Client: My target is a DUF2726 domain-containing protein from Pseudomonadota.

Target sequence: MVQLLREALSEAPYRALTCHAQVLLNQVASSTNPALAKDELDFMRNRASCDFVLYFKVGKTPLGVIEVDGGSHDRPEQATRDALKNSILAKSDIPILRLRTIESHIEEKIDGFLAQWASSVANV

Starting minibinder: SSLADIFGFNRRERREYRRILRRHGRAFERVLREAERGEISRAEAERRLTREGRRFFADLADLLERVQRRAAQ

The predicted pose of the binder on its target:
């Protein structure tokens, strides 16, 4: 980790990161965390996932989660799932960024953001 | 292109972005240097790098949320 991070950080900190898509929430947050409530544990067991997770290129420790909220996701059941995910990640001290998009050019901006952060997203 | 170009940061937001990059870049470099000199263990270096990486992400996320709110007005 140290050697590879030095090489990547010589250009910019964000180049030391990799991004994986559609990562199960239970692979990001520990289900043994005693702060988790029953409904949060059930949510994790039902294969809830994160849109994108950022890691250092070496190691498997999550650094942050990116959730992309499309304009078609304003339903109440989606809001409940978003709240559970936010609470689980907060209890695990994992920061989350929600990117809201209303227009297709916003979606292009989100794709460009993820591409800048990830060296292997297309291969995952 | 940079994150600033992709999201269309204004002048103030670009200054904050550069400050975030410099702050965390210096912090990462300090940890790596200390580990290479044997001043901290590899395990301690990994803990510090993880904590700094989460703080870096949090700072960027805060900035991007403000940029998104401004763009939505």
């Amino acid at each position: 980790m140290v050697q590879l991070l030095r090489e990547a950080l010589s250009e910019a900190p964000y180049r030391a990161l990799t991004c994986h898509a559609q990562v199960l929430l239970n692979q990001v947050a520990s289900s043994t965390n005693p702060a988790l409530a029953k409904d949060e544990l059930d949510f994790m067991r039902n294969r809830a996932s994160c849109d994108f997770v950022l890691y250092f290129k070496v190691g498997k420790t999550p650094l942050g989660v990116i959730e992309v909220d499309g304009g078609s996701h304003d339903r109440p059941e989606q809001a409940t799932r978003d709240a559970l995910k936010n609470s689980i990640l907060a209890k695990s001290d994992i920061p989350i960024l929600r990117l809201r998009t209303i227009e297709s050019h916003i979606e292009e901006k989100i794709d460009g953001f993820l591409a800048q952060w990830a060296s292997s997203v297309a291969n995952v | 292109s940079s994150l600033a170009d992709i999201f269309g940061f204004n002048r103030r937001e670009r200054r904050e972005y550069r400050r975030i990059l410099r702050r965390h870049g210096r912090a990462f470099e300090r940890v790596l240097r200390e580990a290479e000199r044997g001043e901290i263990s590899r395990a301690e270096a990994e803990r510090r790098l993880t904590r700094e990486g989460r703080r870096f992400f949090a700072d960027l996320a805060d900035l991007l949320e403000r940029v998104q709110r401004r763009a939505a007005q």

Consultant: The structures and binding effects here are model predictions, so experiments might show something different.

Client: Binder residue E29, in helix 2, has no stable contact with the target. Does E29P tighten or loosen the complex?

Consultant: It tightens the modelled complex. P29 rests against target V124, and binder F28 gains contact with target V121, so extra nonpolar packing may explain the gain. E29P joins the parent sequence, on which the next candidate is built.

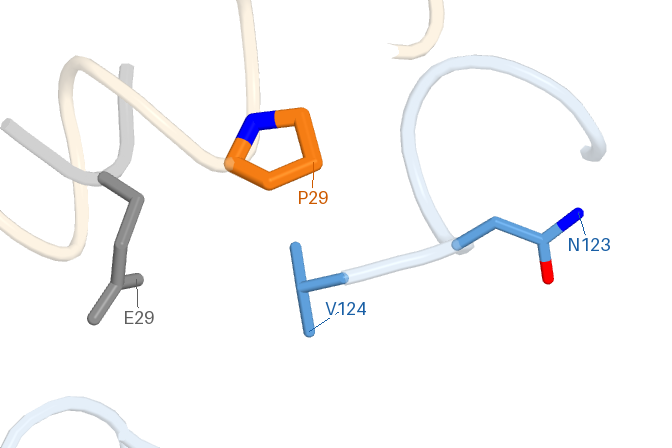
E29P near target N123 and V124, with the old side chain gray, the new one orange and target residues blue. Each close-up shows one of several predicted models, with close polar atoms joined by dashes; the text counts only contacts that most of the models share.

Client: Binder R42, in helix 3, only grazes target A8. What happens to binding with R42D?

Consultant: Predicted binding stays about the same. D42 just brushes target V2, probably too peripheral a contact for the charge reversal to matter. The parent sequence keeps R42.

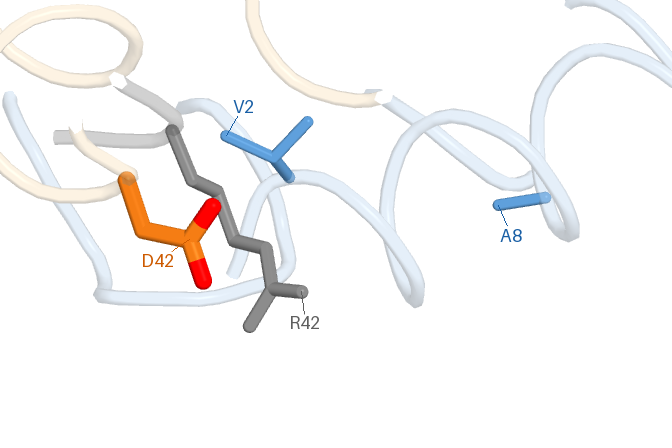
R42D with target V2 and A8.

Client: Binder L60, in helix 3, lies against target F113. Is L60I favourable?

Consultant: It is predicted to be neutral and is not kept. Isoleucine meets the same ring, suggesting that either similarly sized hydrophobic side chain serves.

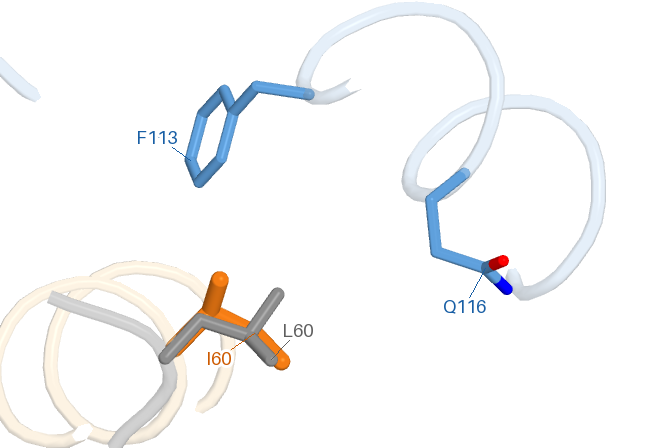
L60I with target F113 and Q116.

Client: Binder R37, in helix 2, makes no lasting target contact. Does R37M improve the interface?

Consultant: No, computed binding is essentially unchanged, presumably because methionine does not engage the target either. R37 stays.

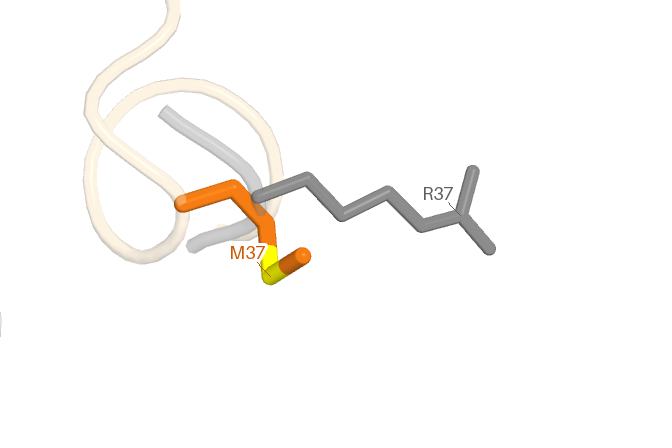
R37M, with no target residue near enough to draw.

Client: Binder I6, in helix 1, packs against target E108 and K109. Does I6S tighten or loosen the complex?

Consultant: Neither, in the model. The smaller serine hardly reaches those residues, which suggests that this packing contributes little. I6 stays.

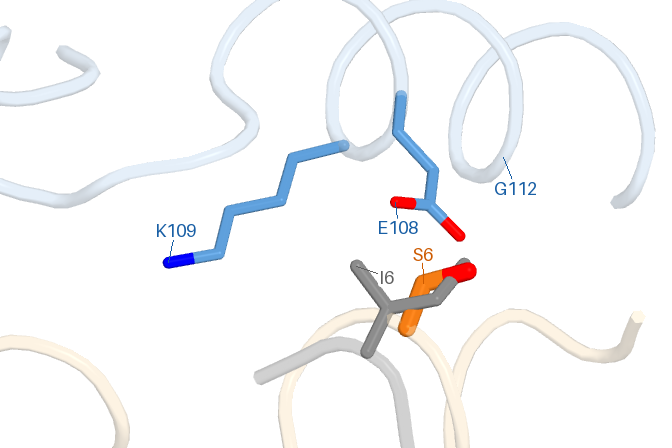
I6S with target E108, K109 and G112.

Client: Binder G53, in helix 3, lightly touches target W117. What does G53L do to binding?

Consultant: Predicted binding decreases. Leucine finds no stable partner, the binder shifts, and its A58 leaves target P95. There may be too little room for a bulky side chain, so G53 stays.

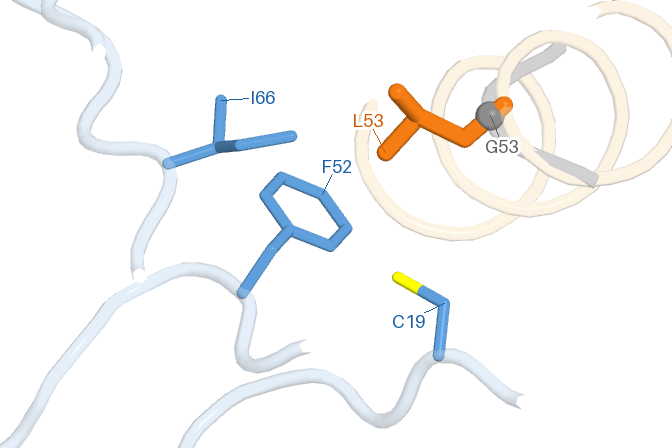
G53L with target C19, F52 and I66, the old binder overlaid on the new pose.

Client: Binder F57, in helix 3, nestles among target L54, G64, V65, I66, P95, I96, L97, F113 and W117. Is F57Y a favourable mutation?

Consultant: No, the prediction is unfavourable. Tyrosine hydrogen-bonds to the backbone of target V65 but loses target I66, while binder A58 loses target P95. Accommodating a hydroxyl probably disturbs this largely hydrophobic pocket. F57 stays.

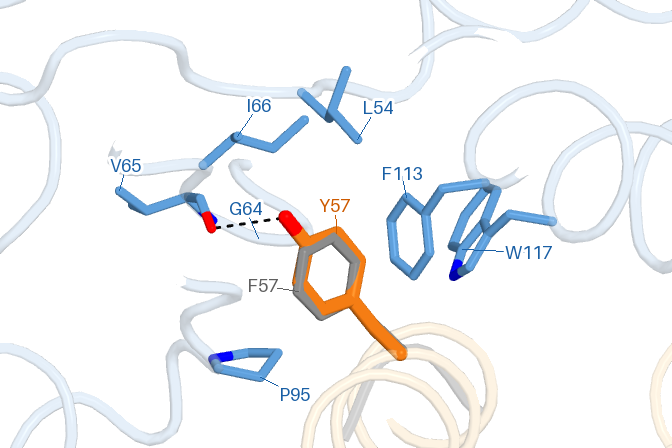
F57Y with target L54, V65, I66, P95 and their neighbours.

Client: Binder Y17, in helix 2, packs against target Q116 and hydrogen-bonds to it. Does Y17L improve the fit?

Consultant: Yes, predicted binding improves. Yet leucine only skims Q116, and binder Q68 loses its packing against target L99, so the contacts do not explain the gain. Leucine's greater tendency to form helices might contribute. The parent sequence now carries Y17L/E29P.

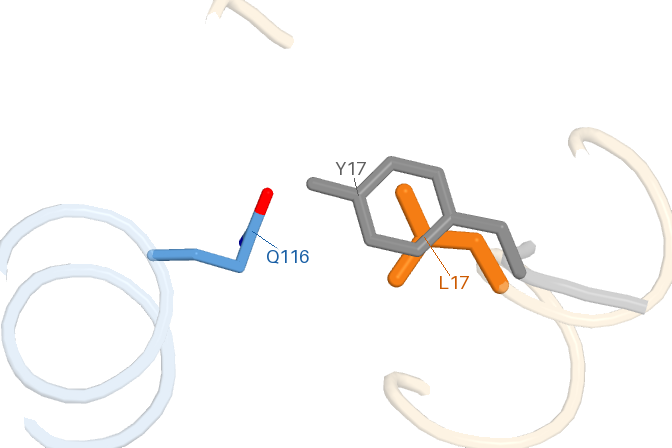
Y17L with target Q116.

Client: Binder F56, in helix 3, rests on target W117 and S120. Is the complex tighter or looser with F56A?

Consultant: The modelled complex is about as tight. Alanine only grazes target W117 and V121. However, binder L21 moves from target Q116 to S120, and the backbones of binder G25 and G53 gain hydrogen bonds to target S120 and W117, respectively. These may offset the missing ring. The mutation is not carried forward.

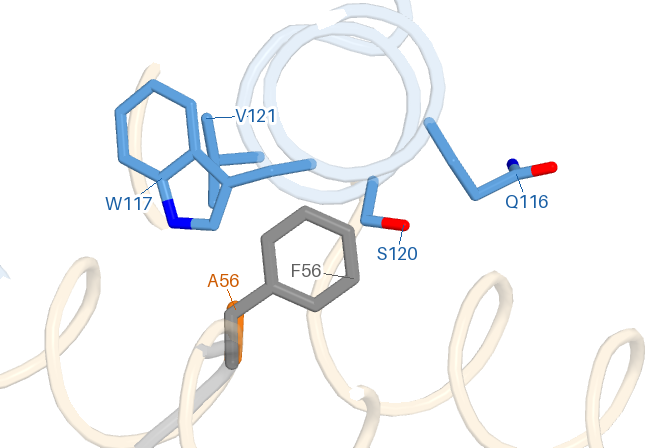
F56A with target Q116, W117, S120 and V121.

Client: Binder L3, in helix 1, sits against target G112, F113 and Q116. How does binding respond to L3F?

Consultant: It decreases in the model. Phenylalanine touches the same residues, so the contacts give no clear reason, though a rigid ring may fit this helical surface less well. L3 stays.

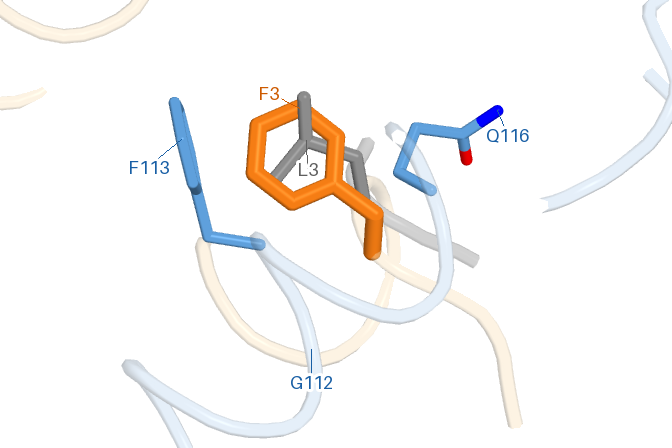
L3F with target G112, F113 and Q116.

Client: Back at binder F57, in the pocket around target L54, I66 and L97, is F57W favourable?

Consultant: No, it is predicted to be strongly unfavourable. This candidate cannot be placed reliably on the target, so its contacts are unknown. Together with tyrosine, it suggests that the pocket poorly accommodates anything larger than phenylalanine, which stays.

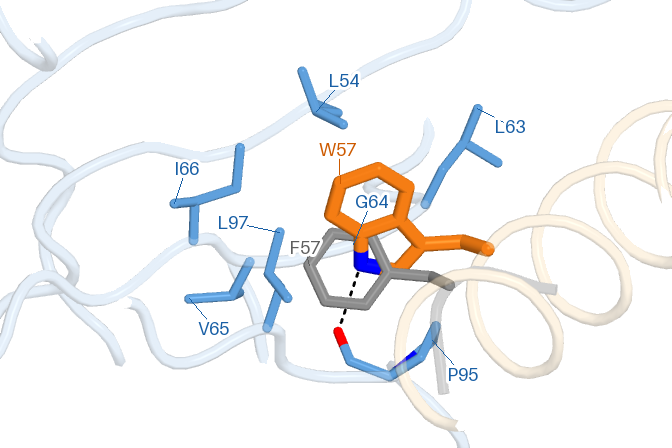
F57W with target L54, I66, P95, L97 and nearby residues.

Client: Binder E46, in helix 3, contacts target M1. Does E46F improve complementarity?

Consultant: No, computed binding worsens. The ring lies against target V58, G59 and T61 instead. That packing may not repay the loss of the M1 contact or of a charged, readily hydrated side chain. E46 stays.

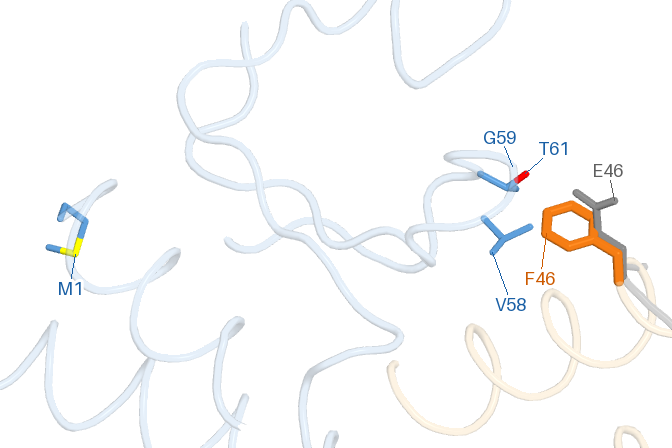
E46F with target M1, V58, G59 and T61.

Client: Binder L64, in helix 3, touches target L97 and F113. Does L64F tighten or loosen the complex?

Consultant: It loosens the predicted complex. F64 keeps target L97 but loses F113. Binder L49 picks up target F56, while binder I6 loses target E108. Leucine seems better shaped to bridge the target's strand and helix, and it stays.

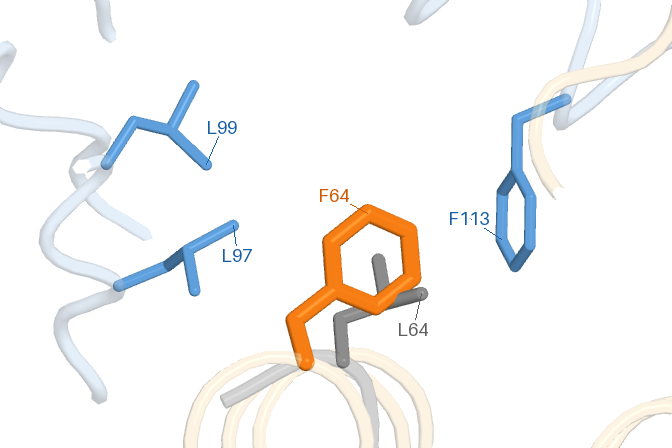
L64F with target L97, L99 and F113.

Client: Returning to binder L3, against target G112, F113 and Q116, what happens with L3W?

Consultant: Predicted binding drops sharply. Tryptophan keeps those partners and even adds a hydrogen bond to Q116, so the contacts alone do not account for it. As with phenylalanine, bulk is a plausible cause. The parent sequence is unchanged.

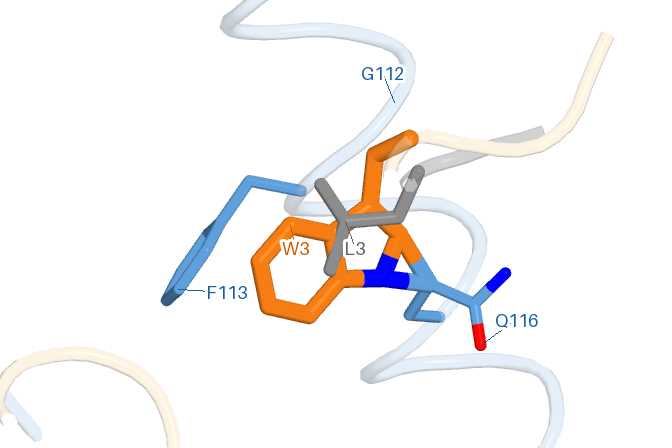
L3W with target G112, F113 and Q116.

Client: Binder E36, in helix 2, lies against target R6 and forms a salt bridge with it. Is E36W favourable?

Consultant: No, it is unfavourable in the model. Tryptophan makes no persistent target contact, and losing the charge pair is the likely cost. E36 stays.

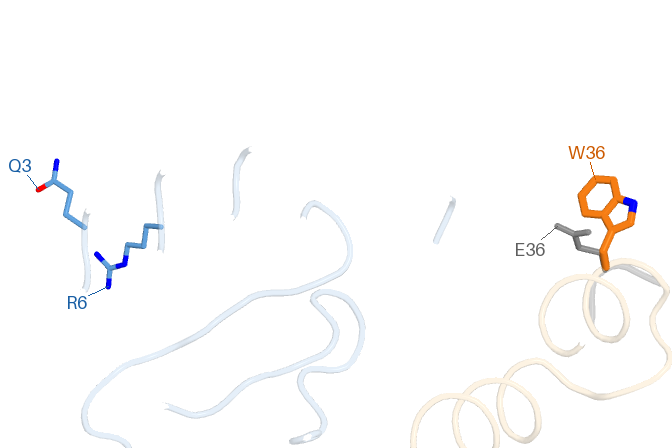
E36W with target Q3 and R6.

Client: Does L3N improve on binder L3's fit against target G112, F113 and Q116?

Consultant: No, predicted binding is far worse. Asparagine hydrogen-bonds to the backbone of target G112 and still touches Q116, but loses F113. Binder I6 also loses target E108. Given the aromatic candidates, this position appears to need both hydrophobicity and moderate size. L3 stays.

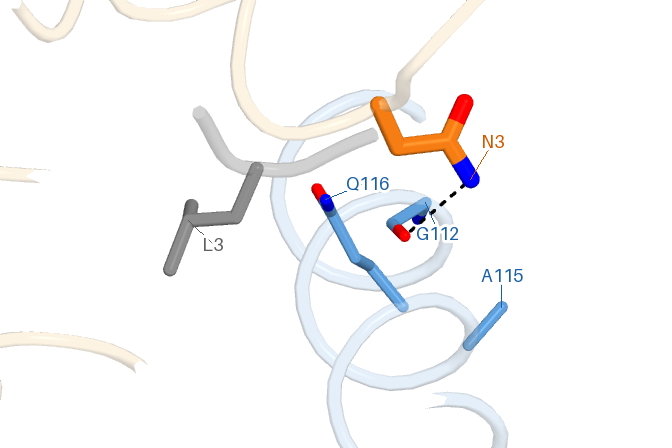
L3N with target G112, A115 and Q116, the old binder overlaid on the new pose.

Client: Binder Q68, in helix 3, hydrogen-bonds to the backbone of target R98 and R100. Is the complex tighter or looser with Q68M?

Consultant: The modelled complex is much looser. Methionine merely brushes target R100, and the binder shifts. Its I6 trades target E108 for F113, its F7 trades target K109 for I110, its L21 gains target Y14, and its L3 loses target Q116. Glutamine's amide probably anchors the binder through bonds that methionine cannot replace. Q68 stays.

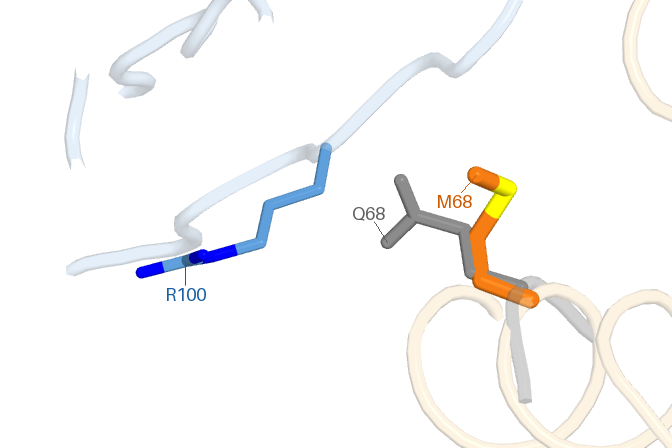
Q68M with target R100, the old binder overlaid on the new pose.

Client: Binder R54, in helix 3, hydrogen-bonds to the backbone of target P62 and lies along target L63 and P95. What does R54K do to binding?

Consultant: Predicted binding falls steeply. Lysine keeps the packing but bonds to the backbone of target D93 instead, and binder L60 gains target W117. Since the charge is conserved, arginine's reach and hydrogen-bonding geometry are probably what matter. R54 stays.

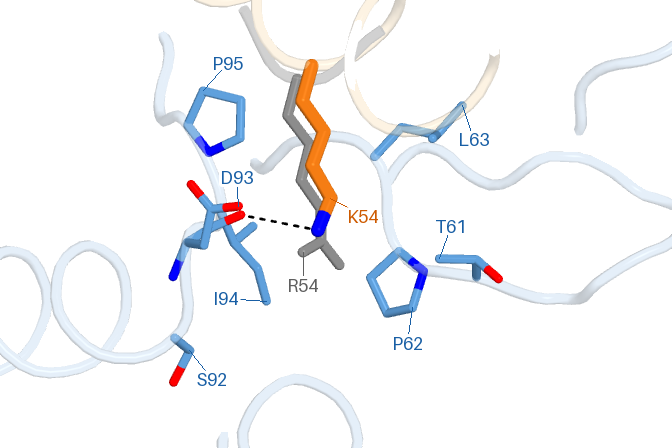
R54K with target P62, L63, D93, P95 and their neighbours.

Client: Binder E65, in helix 3, forms a salt bridge with target R100. Is E65R favourable?

Consultant: No, the prediction is strongly unfavourable. R65 holds no stable target contact, likely because attraction to R100 gives way to repulsion. E65 stays.

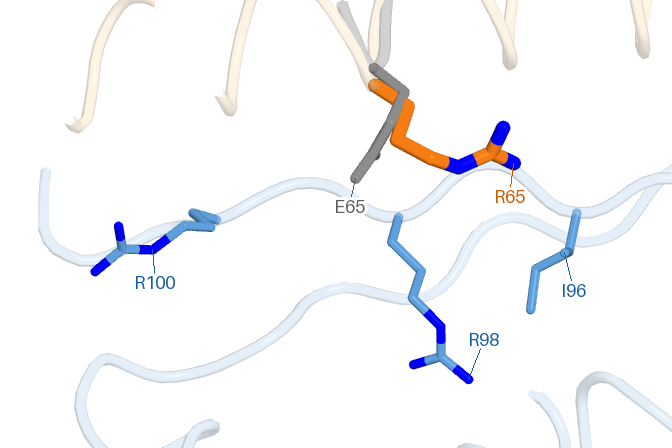
E65R with target I96, R98 and R100.

Client: Which design is best overall?

Consultant: The Y17L/E29P candidate, which is predicted to bind far better than the starting design and has a confidently modelled interface.

Its sequence: SSLADIFGFNRRERRELRRILRRHGRAFPRVLREAERGEISRAEAERRLTREGRRFFADLADLLERVQRRAAQ

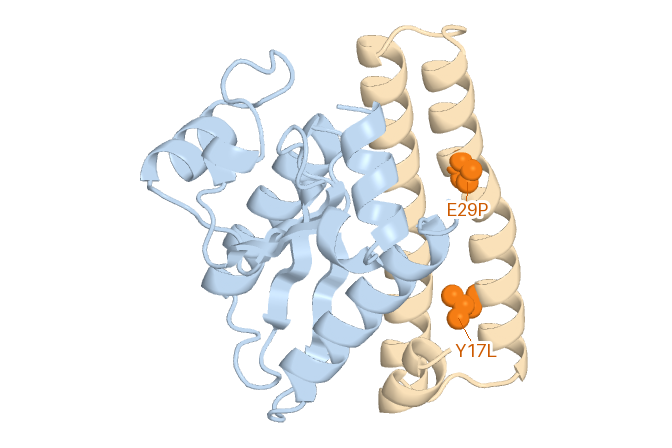
The whole final complex, with the target pale blue, the binder pale orange and the side chains changed by Y17L/E29P as orange spheres.

Client: What does this target want from a binder?

Consultant: The predictions favour closely fitted hydrophobic side chains: binder F57 in the pocket around target L54, I66 and L97, binder L64 across target L97 and F113, and binder L3 against target F113. Larger replacements fare worse at each, as do polar asparagine at position 3 and leucine in place of G53.

They also favour specific polar anchors. Binder R54 and Q68 bond to the target's backbone, while binder E36 and E65 pair with target R6 and R100, respectively. Avoid disturbing these, even with a conservative mutation like R54K, and prefer glutamate to phenylalanine at binder position 46.

Binder positions 6, 37, 42, 56 and 60 tolerate the mutations tried. The predicted gains come from leucine at 17 and proline at 29, both in helix 2. Neither is a firm contact in the final complex, so their mechanism is uncertain, but the predictions favour keeping both alongside the hydrophobic core and its polar anchors.